Student: What is the starting design, and how does it sit on its target, a murein L,D-transpeptidase catalytic domain family protein from Pseudomonadota?

Target: MSLSARLSALAPDADPRVIDLAVKARECAISSGDATGQGERLAVIDYSMPSSRKRLWVFDLRNPRVLYTEYVAHGQGSGDNYARAFSNRDGSHQTSLGLFRTAEVYNGNNGYSLRMDGLEPGVNDNARSRAIVMHGAKYVDPSLVPKMGRIGRSHGCPAVRAEVAREIIDTLRGGQFVFSYYPDSRWLQSSRLLACPTRAGSRVVATR

Starting antibody Fv: VH: EVQLQESGPSLVKPSQTLSLTCSVTGDTIIYDDWSWIRKFPGNKLEYMGYIYHDESTYYHPSLKSRISITRDTSKNQYYLQLNSVTTEDTATYYCARSDLDYWGQGTSVTVSS VL: DIVLTQSPATLSVTPGDSVSLSCRASQSIDEMLHWYQQKSHESPRLLIKYANELESGIPSRFSGSGSGTDFTLSINSVETEDFGMYFCQQSFDSSYTFGGGTKLEIK

A model of the two together, with the target as the first chain:
């Protein structure tokens, strides 16, 4: 059974196509040298799902299992309960899509925070300069859903429930992967990590 | 149900500071952003700015030197200060939730000597 | 700033007519465009969010369409309570710009 199939069986509420894309993007990033080491923790966020549902899965890939299934906020510039717009642009308050490599932690204005480097030029590679980090936030609160119709929103950061933020951040720190999905046809058709050009029978990358 | 209510003076003299309060019930202001908008004579709407849950702010560039938006989460209120007003600041002022789905009733402010 | 241009400035119609109001953005704003109605002495009322989503409690004769730069609010069979001002507004960036408005008035 493939890794994607094993992870999908462990996370029945996750779309298996999204998990497959996340696994493929990670494998491509490692084999192409876009990421060093073999980060064996993978977070998958399905932004096609409403913010009012759990749409973040954190996997351990060594002995495949789901470590966390959680809520995650998107940027207010991306939409209300459903995110609809995404960008790499500073000042947009929008979430970015694609594969990220996690890096160091620090304490900032949002408390304990995990820095991420975007691995997809033009899609998410401004993440560090935009200060897009994973952090905890009190507004990531499912009890708000009955009166607001959603949880709170960030200025583009993937924010998680304050109660679990430190645990999730510690699990993902230091060279692991975060994959942020939305069925954006332009991204899906043009992403190098999703298509993963091979040396055998070389293919023309659409970014040319 | 979410309700917003503006309060403050209806008349302000030129060069003074306009101070308005938005009182919010049925929701908490500790999440999202909370906005001020004004409508000029002639039906022109201008987004003035917001305050976000971390107290960061956005201000319209034309107002940036004169505007301040603050909040008091213990009172569930947020505030507008507009310094050095002129007759051009005569407008109806609204507070609104970030998605602009709930608005206050508006308060008419005239700037004249 | 993103500029929203509404046309026409005034639209005179008879109740029962169907109408379309235009909003054009100076750059692509995806579907991050919202429509408001404001009647005399009232606050603006959200009608349509994200270009085409009807707000709860708004009559189904209202609909929205468009994406990118060109957006349309349609009112099928205008009723007497529909007369007033209509504004578009973008949430693509934090400037939250409004259009200049269209006045819908009785002919």
């Amino acid at each position: 059974m493939s890794l994607s199939a094993r992870l999908s069986a462990l996370a029945p509420d996750a779309d298996p196509r999204v998990i497959d894309l996340a696994v493929k993007a990670r494998e491509c990033a490692i084999s192409s040298g876009d990421a060093t080491g073999q980060g064996e923790r993978l977070a998958v966020i399905d932004y096609s799902m409403p913010s009012s549902r759990k749409r973040l899965w954190v996997f351990d890939l060594r002995n495949p299992r789901v470590l966390y299934t959680e809520y995650v906020a998107h940027g207010q510039g991306s939409g209300d309960n459903y995110a609809r717009a995404f960008s790499n642009r500073d000042g947009s308050h929008q979430t970015s899509l694609g594969l990220f490599r996690t890096a160091e932690v620090y304490n900032g204005n949002n408390g304990y925070s995990l820095r991420m480097d975007g691995l997809e030029p033009g899609v998410n590679d401004n993440a560090r300069s935009r200060a897009i980090v994973m952090h905890g936030a009190k507004y990531v609160d499912p009890s708000l859903v009955p009166k607001m119709g959603r949880i709170g929103r960030s200025h583009g950061c993937p924010a998680v429930r304050a109660e679990v933020a430190r645990e999730i951040i510690d699990t993902l720190r230091g060279g692991q992967f975060v994959f942020s999905y939305y069925p954006d046809s332009r991204w899906l058709q043009s992403s190098r990590l999703l298509a993963c050009p091979t040396r055998a029978g070389s293919r023309v990358v659409a970014t040319r | 149900e979410v309700q917003l209510q503006e309060s403050g003076p209806s008349l302000v003299k030129p060069s003074q500071t306009l101070s308005l309060t938005c009182s919010v019930t049925g929701d908490t202001i500790i999440y999202d952003d909370w906005s001020w908008i004004r409508k000029f004579p002639g039906n022109k709407l201008e987004y003035m700015g917001y305050i976000y849950h971390d107290e960061s702010t956005y201000y319209h560039p034309s107002l940036k030197s004169r505007i301040s938006i603050t909040r008091d989460t213990s009172k569930n209120q947020y505030y507008l200060q507009l310094n050095s007003v002129t007759t051009e600041d005569t407008a109806t002022y609204y507070c609104a939730r970030s998605d602009l789905d709930y608005w206050g009733q508006g308060t008419s402010v005239t700037v004249s000597s | 700033d993103i500029v929203l241009t509404q046309s026409p400035a005034t639209l005179s119609v008879t109740p029962g007519d169907s109408v379309s109001l235009s909003c054009r953005a100076s750059q692509s704003i995806d579907e991050m465009l919202h429509w408001y109605q404001q009647k005399s002495h009232e606050s603006p009322r959200l009608l349509i969010k994200y270009a085409n989503e009807l707000e709860s409690g708004i009559p189904s004769r209202f609909s929205g369409s468009g994406s990118g730069t060109d957006f349309t609010l349609s009112i099928n069979s205008v009723e007497t309570e529909d007369f007033g001002m209509y504004f578009c507004q973008q949430s693509f960036d934090s400037s939250y710009t409004f259009g200049g408005g269209t006045k819908l008035e009785i002919k």

Tutor: The structures and outcomes here are computed from a structural model, so they are plausible but unconfirmed by measurement. Numbering is sequential along each chain; antibody residues are marked heavy or light, and all others are the target's.

Heavy D32 and heavy D99 form salt bridges with target R150 and R153. Heavy Y31 rests against K138, Y139 and L144, while heavy Y50 and heavy Y52 meet the surface around H155. Light Y50 lies across G79, D80 and R84, with light K49 pairing with D80 and light E53 with R84. This design is our first reference.

Student: What does the first round's mutation, Y to L at light position 50 in CDR-L2, do?

Tutor: Predicted binding is far weaker. The tyrosine covers three target residues and hydrogen-bonds to the D80 backbone, whereas leucine holds no lasting contact. Nearby packing on R84 and A85 also goes, as does the bridge from heavy D99 to R150. New contacts with target H155 and Q94 apparently cannot compensate.

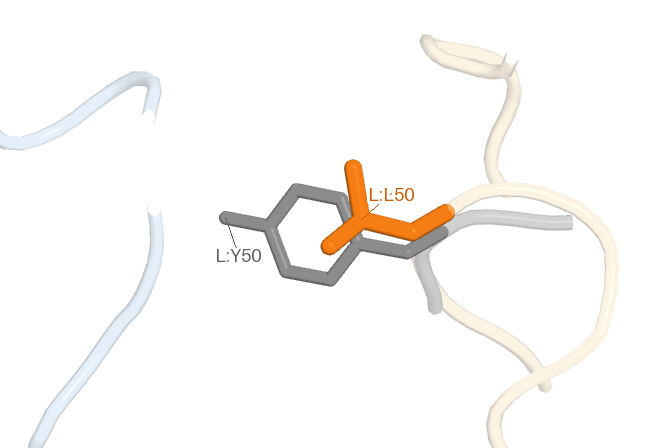
Y to L at light position 50, with the old side chain gray and the new orange; target residues, blue when drawn, are too distant here. Throughout, dashed lines are the polar contacts of just the one model drawn; the discussion ignores those that don't recur across predictions.

Student: And G to Y at heavy position 26, in CDR-H1?

Tutor: The calculation strongly disfavors it. The glycine has no stable target contact, and the mutant cannot be placed reliably, so contacts offer no explanation. Perhaps the loop needs glycine's backbone freedom.

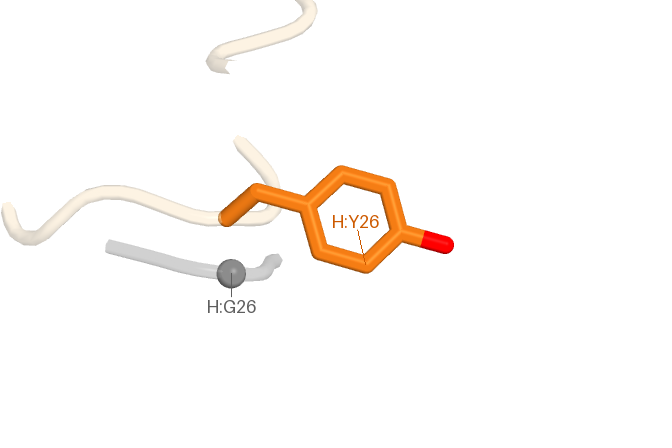
G to Y at heavy position 26, with no target residue close enough to draw.

Student: What about D to E at heavy position 99, in CDR-H3?

Tutor: It is predicted to bind much more weakly. Glutamate keeps both bridges to R150 and R153, but heavy Y52 loses its packing on S154, and light E31 on R84. The extra methylene may shift how the antibody sits.

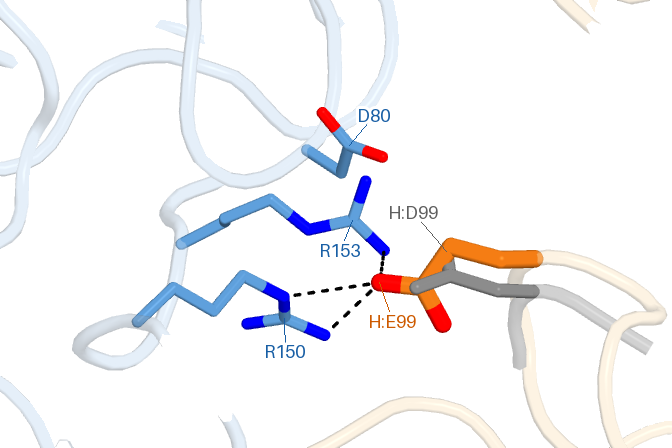
D to E at heavy position 99, with target D80, R150 and R153.

Student: Suppose Y to E at light position 50 comes with S to T at light position 94, in CDR-L3?

Tutor: The pair is heavily disfavored. No trustworthy pose emerges, and the effects cannot be separated. The serine only grazes H93, so losing the tyrosine is the likelier cause, especially as it could put an acid beside target D80.

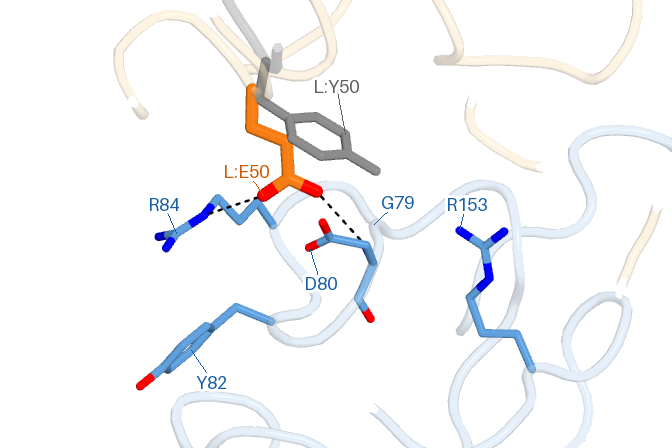
Y to E at light position 50, with target G79, D80, Y82, R84 and R153.

Student: How does S to A at light position 91, in CDR-L3, fare?

Tutor: Predicted binding is weaker. Serine brushes target G77, and alanine loses even that. So small a contact hardly explains the result, though the hydroxyl may support the loop.

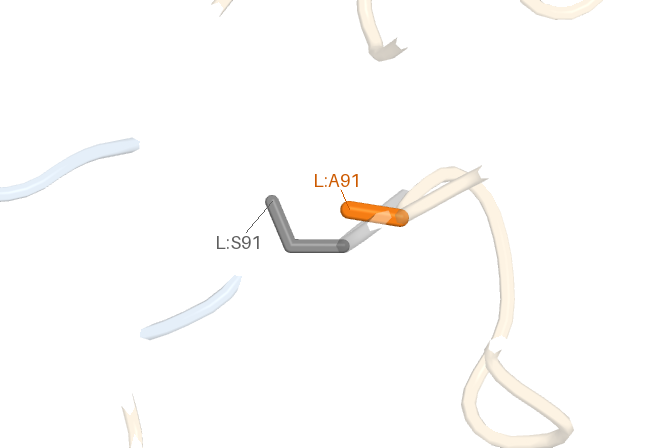
S to A at light position 91, with no target residue within drawing range.

Student: And D to E at heavy position 32, in CDR-H1?

Tutor: This mutant is predicted to bind more weakly. It keeps the bridges to R150 and R153 and adds packing on M148, so the contacts do not account for the loss. The shorter acid may simply fit better.

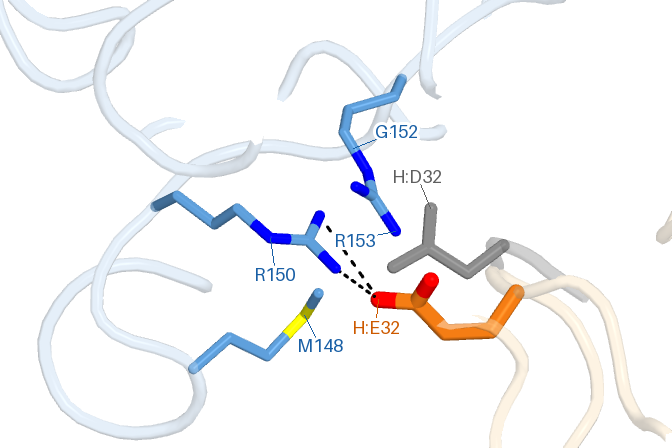
D to E at heavy position 32, with target M148, R150, G152 and R153.

Student: What happens with S to K at light position 91?

Tutor: The calculation disfavors it. Lysine, like serine, only skims G77. With both a smaller and a larger replacement faring worse, serine may suit the local structure in a way that target contacts do not reveal.

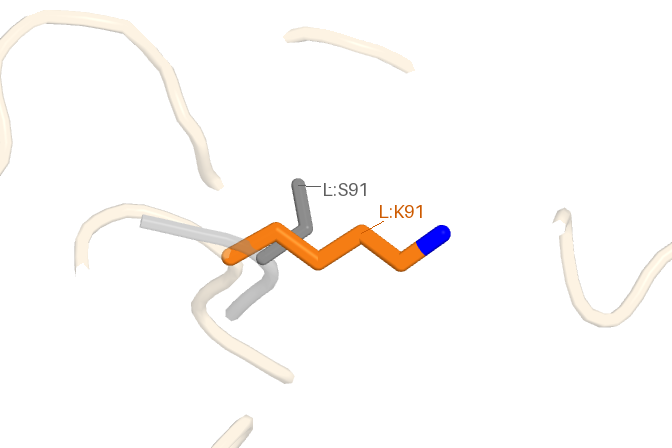
S to K at light position 91, with no target residue near enough to show.

Student: What about Y to F at heavy position 52, in CDR-H2?

Tutor: It is predicted to bind more tightly and becomes the reference. Removing the hydroxyl costs a hydrogen bond to the R153 backbone, but the ring stays against S154 and H155 and now also meets Q76. Target R153 trades its links to heavy D32 and heavy S98 for a salt bridge with heavy D33. Heavy D27 also gains packing on K147, and heavy D32 on M148. The less polar ring may let the neighboring loops settle better.

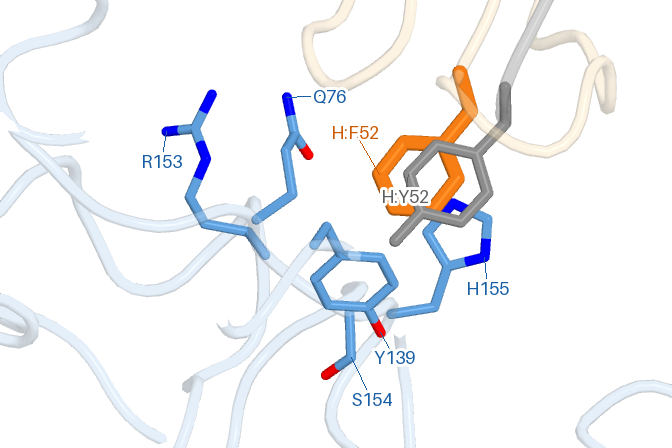
Y to F at heavy position 52, with target Q76, Y139, R153, S154 and H155.

Student: From there, what does F to V at heavy position 52 do?

Tutor: Predicted binding becomes far weaker. The model finds no dependable pose, but a short, branched valine probably cannot span Q76, S154 and H155 as the ring does.

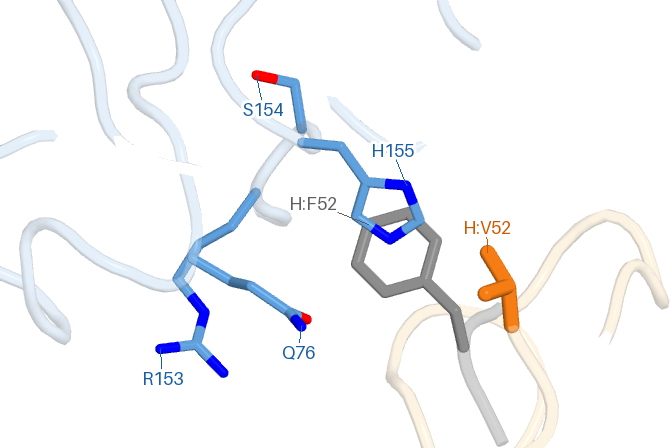
F to V at heavy position 52, with target Q76, R153, S154 and H155.

Student: And Y to T at heavy position 50, in the same loop?

Tutor: Predicted binding is about the same, so the reference keeps tyrosine. Its hydrogen bonds to Q76 and H93 disappear, and threonine makes no steady contact. Among other shifts, heavy F52 picks up H93 and heavy D54 bonds to H155, which may offset the loss.

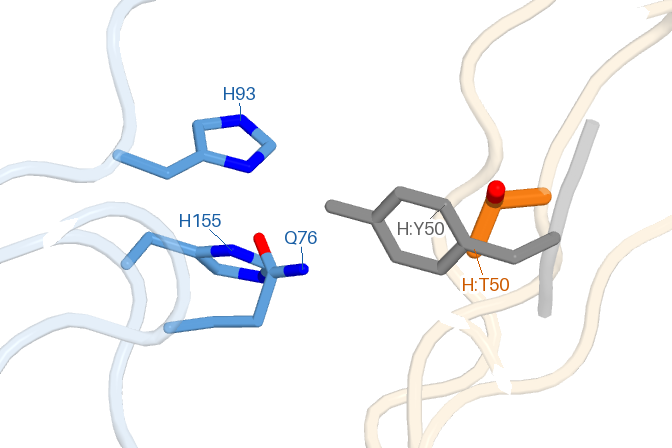
Y to T at heavy position 50, with target Q76, H93 and H155.

Student: How about D to P at heavy position 33, in CDR-H1, together with D to E at heavy position 99?

Tutor: That combination is strongly disfavored. Both aspartates bridge to R153 in the reference, and the mutant's placement is uncertain. Proline removes a charge and restricts the backbone, but the glutamate was already costly alone, so proline's share is unknown.

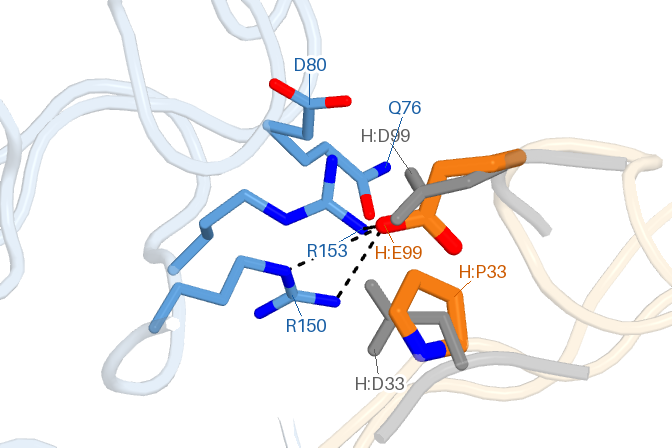
D to P at heavy position 33 and D to E at heavy position 99, with target Q76, D80, R150 and R153.

Student: What does D to K at heavy position 99 give?

Tutor: Much weaker predicted binding. There is no reliable pose to inspect, but lysine would put a positive charge where aspartate pairs with R150 and R153, plausibly turning attraction into repulsion.

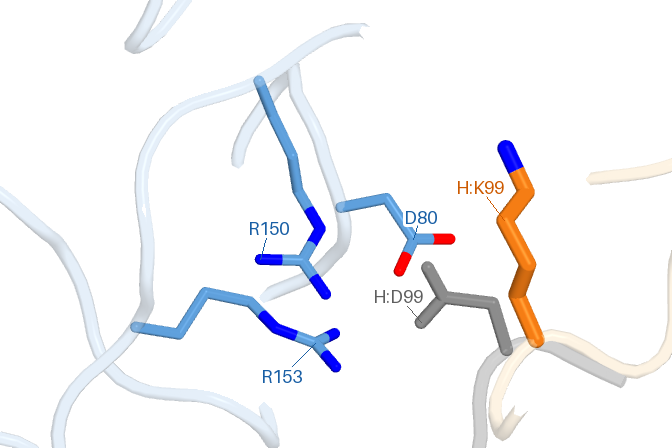
D to K at heavy position 99, with target D80, R150 and R153.

Student: And S to Q at light position 94?

Tutor: The calculation favors it, and it joins the reference. Serine scarcely reaches G91 and H93, while glutamine lies against H93 and hydrogen-bonds to it. That longer polar reach seems to outweigh a new, potentially repulsive approach between heavy D99 and target D80.

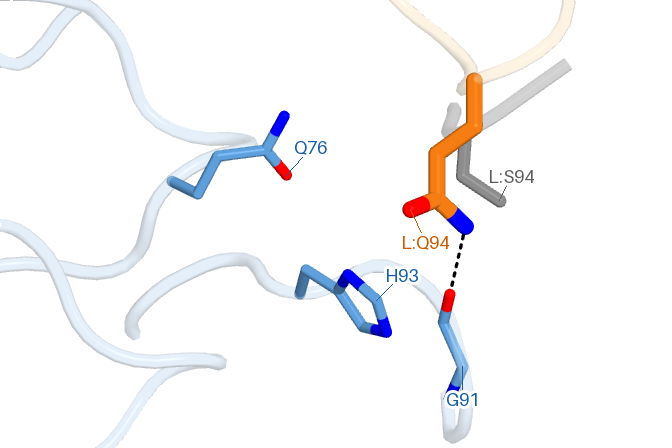
S to Q at light position 94, with target Q76, G91 and H93.

Student: This round pairs D to E at heavy position 27, in CDR-H1, with H to I at heavy position 53, in CDR-H2. What follows?

Tutor: Predicted binding is essentially unchanged, and neither is kept. The acid's packing moves from K147 to M148. Isoleucine still meets Y139 but lacks histidine's hydrogen bond to the R153 backbone. Elsewhere, heavy D32 regains its bridge to R153, while heavy F52 leaves Q76 and heavy R97 loses a bond to the M148 backbone. Gains and losses may cancel.

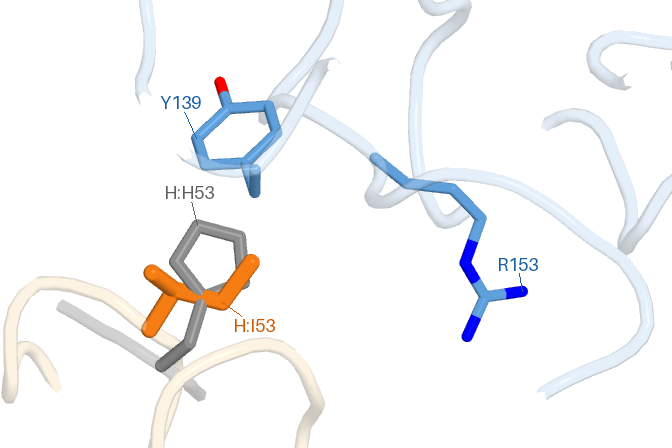
H to I at heavy position 53, with target Y139 and R153.

Student: What about Y to M at light position 96, in CDR-L3?

Tutor: The calculation has no clear preference, so tyrosine stays. Methionine gives up a hydrogen bond to Q76 and adds no stable contact, suggesting that this bond contributes little here.

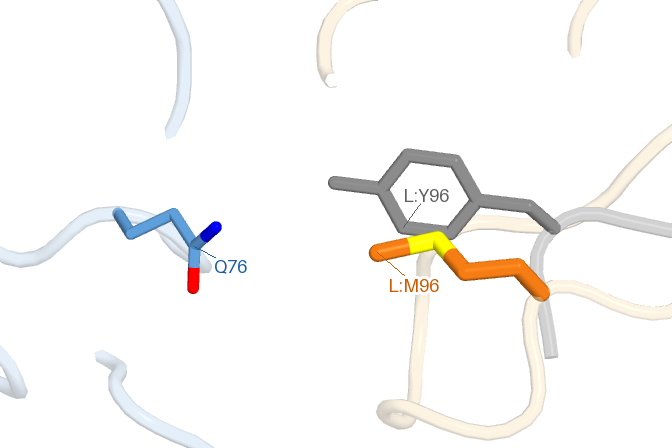
Y to M at light position 96, with target Q76.

Student: And M to I at light position 32, in CDR-L1?

Tutor: It is predicted to bind far more weakly. In the reference, methionine touches both R84 and A85, whereas isoleucine reaches only A85. That is a small visible change for so large an effect; branching near the backbone may also fit poorly where a flexible chain lay.

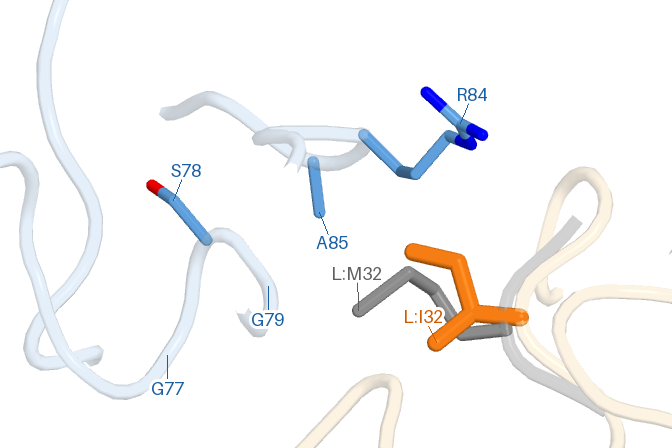
M to I at light position 32, with target G77, S78, G79, R84 and A85.

Student: What comes of D to L at light position 30, in CDR-L1, with F to N at light position 92, in CDR-L3?

Tutor: Predicted binding is stronger, and both enter the reference. Leucine exchanges a salt bridge with R186 for nonpolar contact with A85. Where phenylalanine only brushes target R89 and Q94, asparagine makes a backbone hydrogen bond with R89 and a further hydrogen bond to target Q94. Light Q94 also gains a bond to Q76, though heavy R97 loses its bond to M148. Both new side chains seem to match their surroundings, but neither can be credited alone.

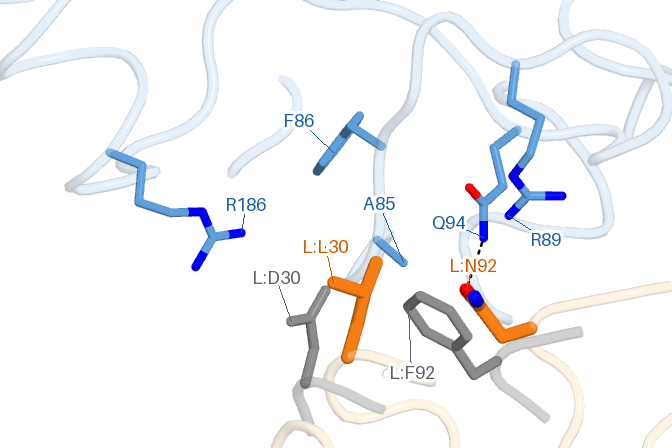
D to L at light position 30 and F to N at light position 92, with target A85, F86, R89, Q94 and R186.

Student: Which design comes out best overall?

Tutor: That last reference, which carries heavy F52 with light L30, light N92 and light Q94. It is predicted to bind far more tightly than the start, and its interface is modelled with confidence.

Final design: VH: EVQLQESGPSLVKPSQTLSLTCSVTGDTIIYDDWSWIRKFPGNKLEYMGYIFHDESTYYHPSLKSRISITRDTSKNQYYLQLNSVTTEDTATYYCARSDLDYWGQGTSVTVSS VL: DIVLTQSPATLSVTPGDSVSLSCRASQSILEMLHWYQQKSHESPRLLIKYANELESGIPSRFSGSGSGTDFTLSINSVETEDFGMYFCQQSNDQSYTFGGGTKLEIK

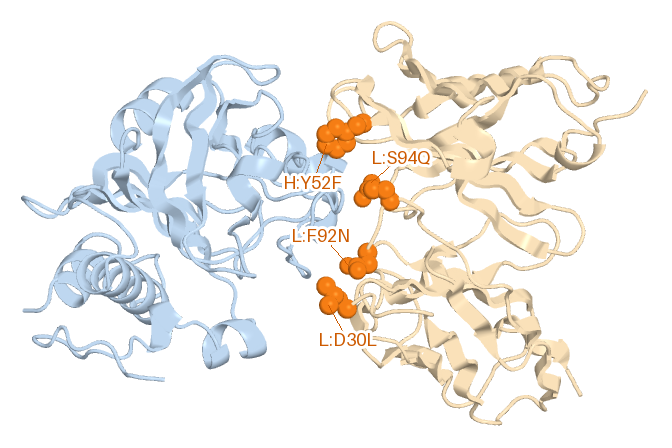
The whole final complex, with the target pale blue, the antibody pale orange and side chains that differ from the start as orange spheres.

Student: So what does this target want from a binder?

Tutor: The predictions favor short acids facing target R150 and R153, supplied by aspartates at heavy positions 32, 33 and 99. They favor rings on two surfaces: tyrosine at light position 50 over G79, D80 and R84, and phenylalanine at heavy position 52 against Q76, S154 and H155. Near A85, they prefer flexible methionine at light position 32. Glutamine at light position 94 suits H93 and Q76, and leucine at light position 30 with asparagine at light position 92 is favored as a pair.

Heavy Y31, light K49 and light E53 keep their contacts, but no round tests them. Heavy position 50 and light position 96 tolerate the replacements tried, as do heavy positions 27 and 53 together.

The calculation argues against lengthening the acids at heavy positions 32 and 99, reversing the charge at the latter, swapping either key ring for an aliphatic side chain, or putting isoleucine at light position 32. It also favors leaving heavy G26 and light S91 alone, even though they make little or no contact with the target.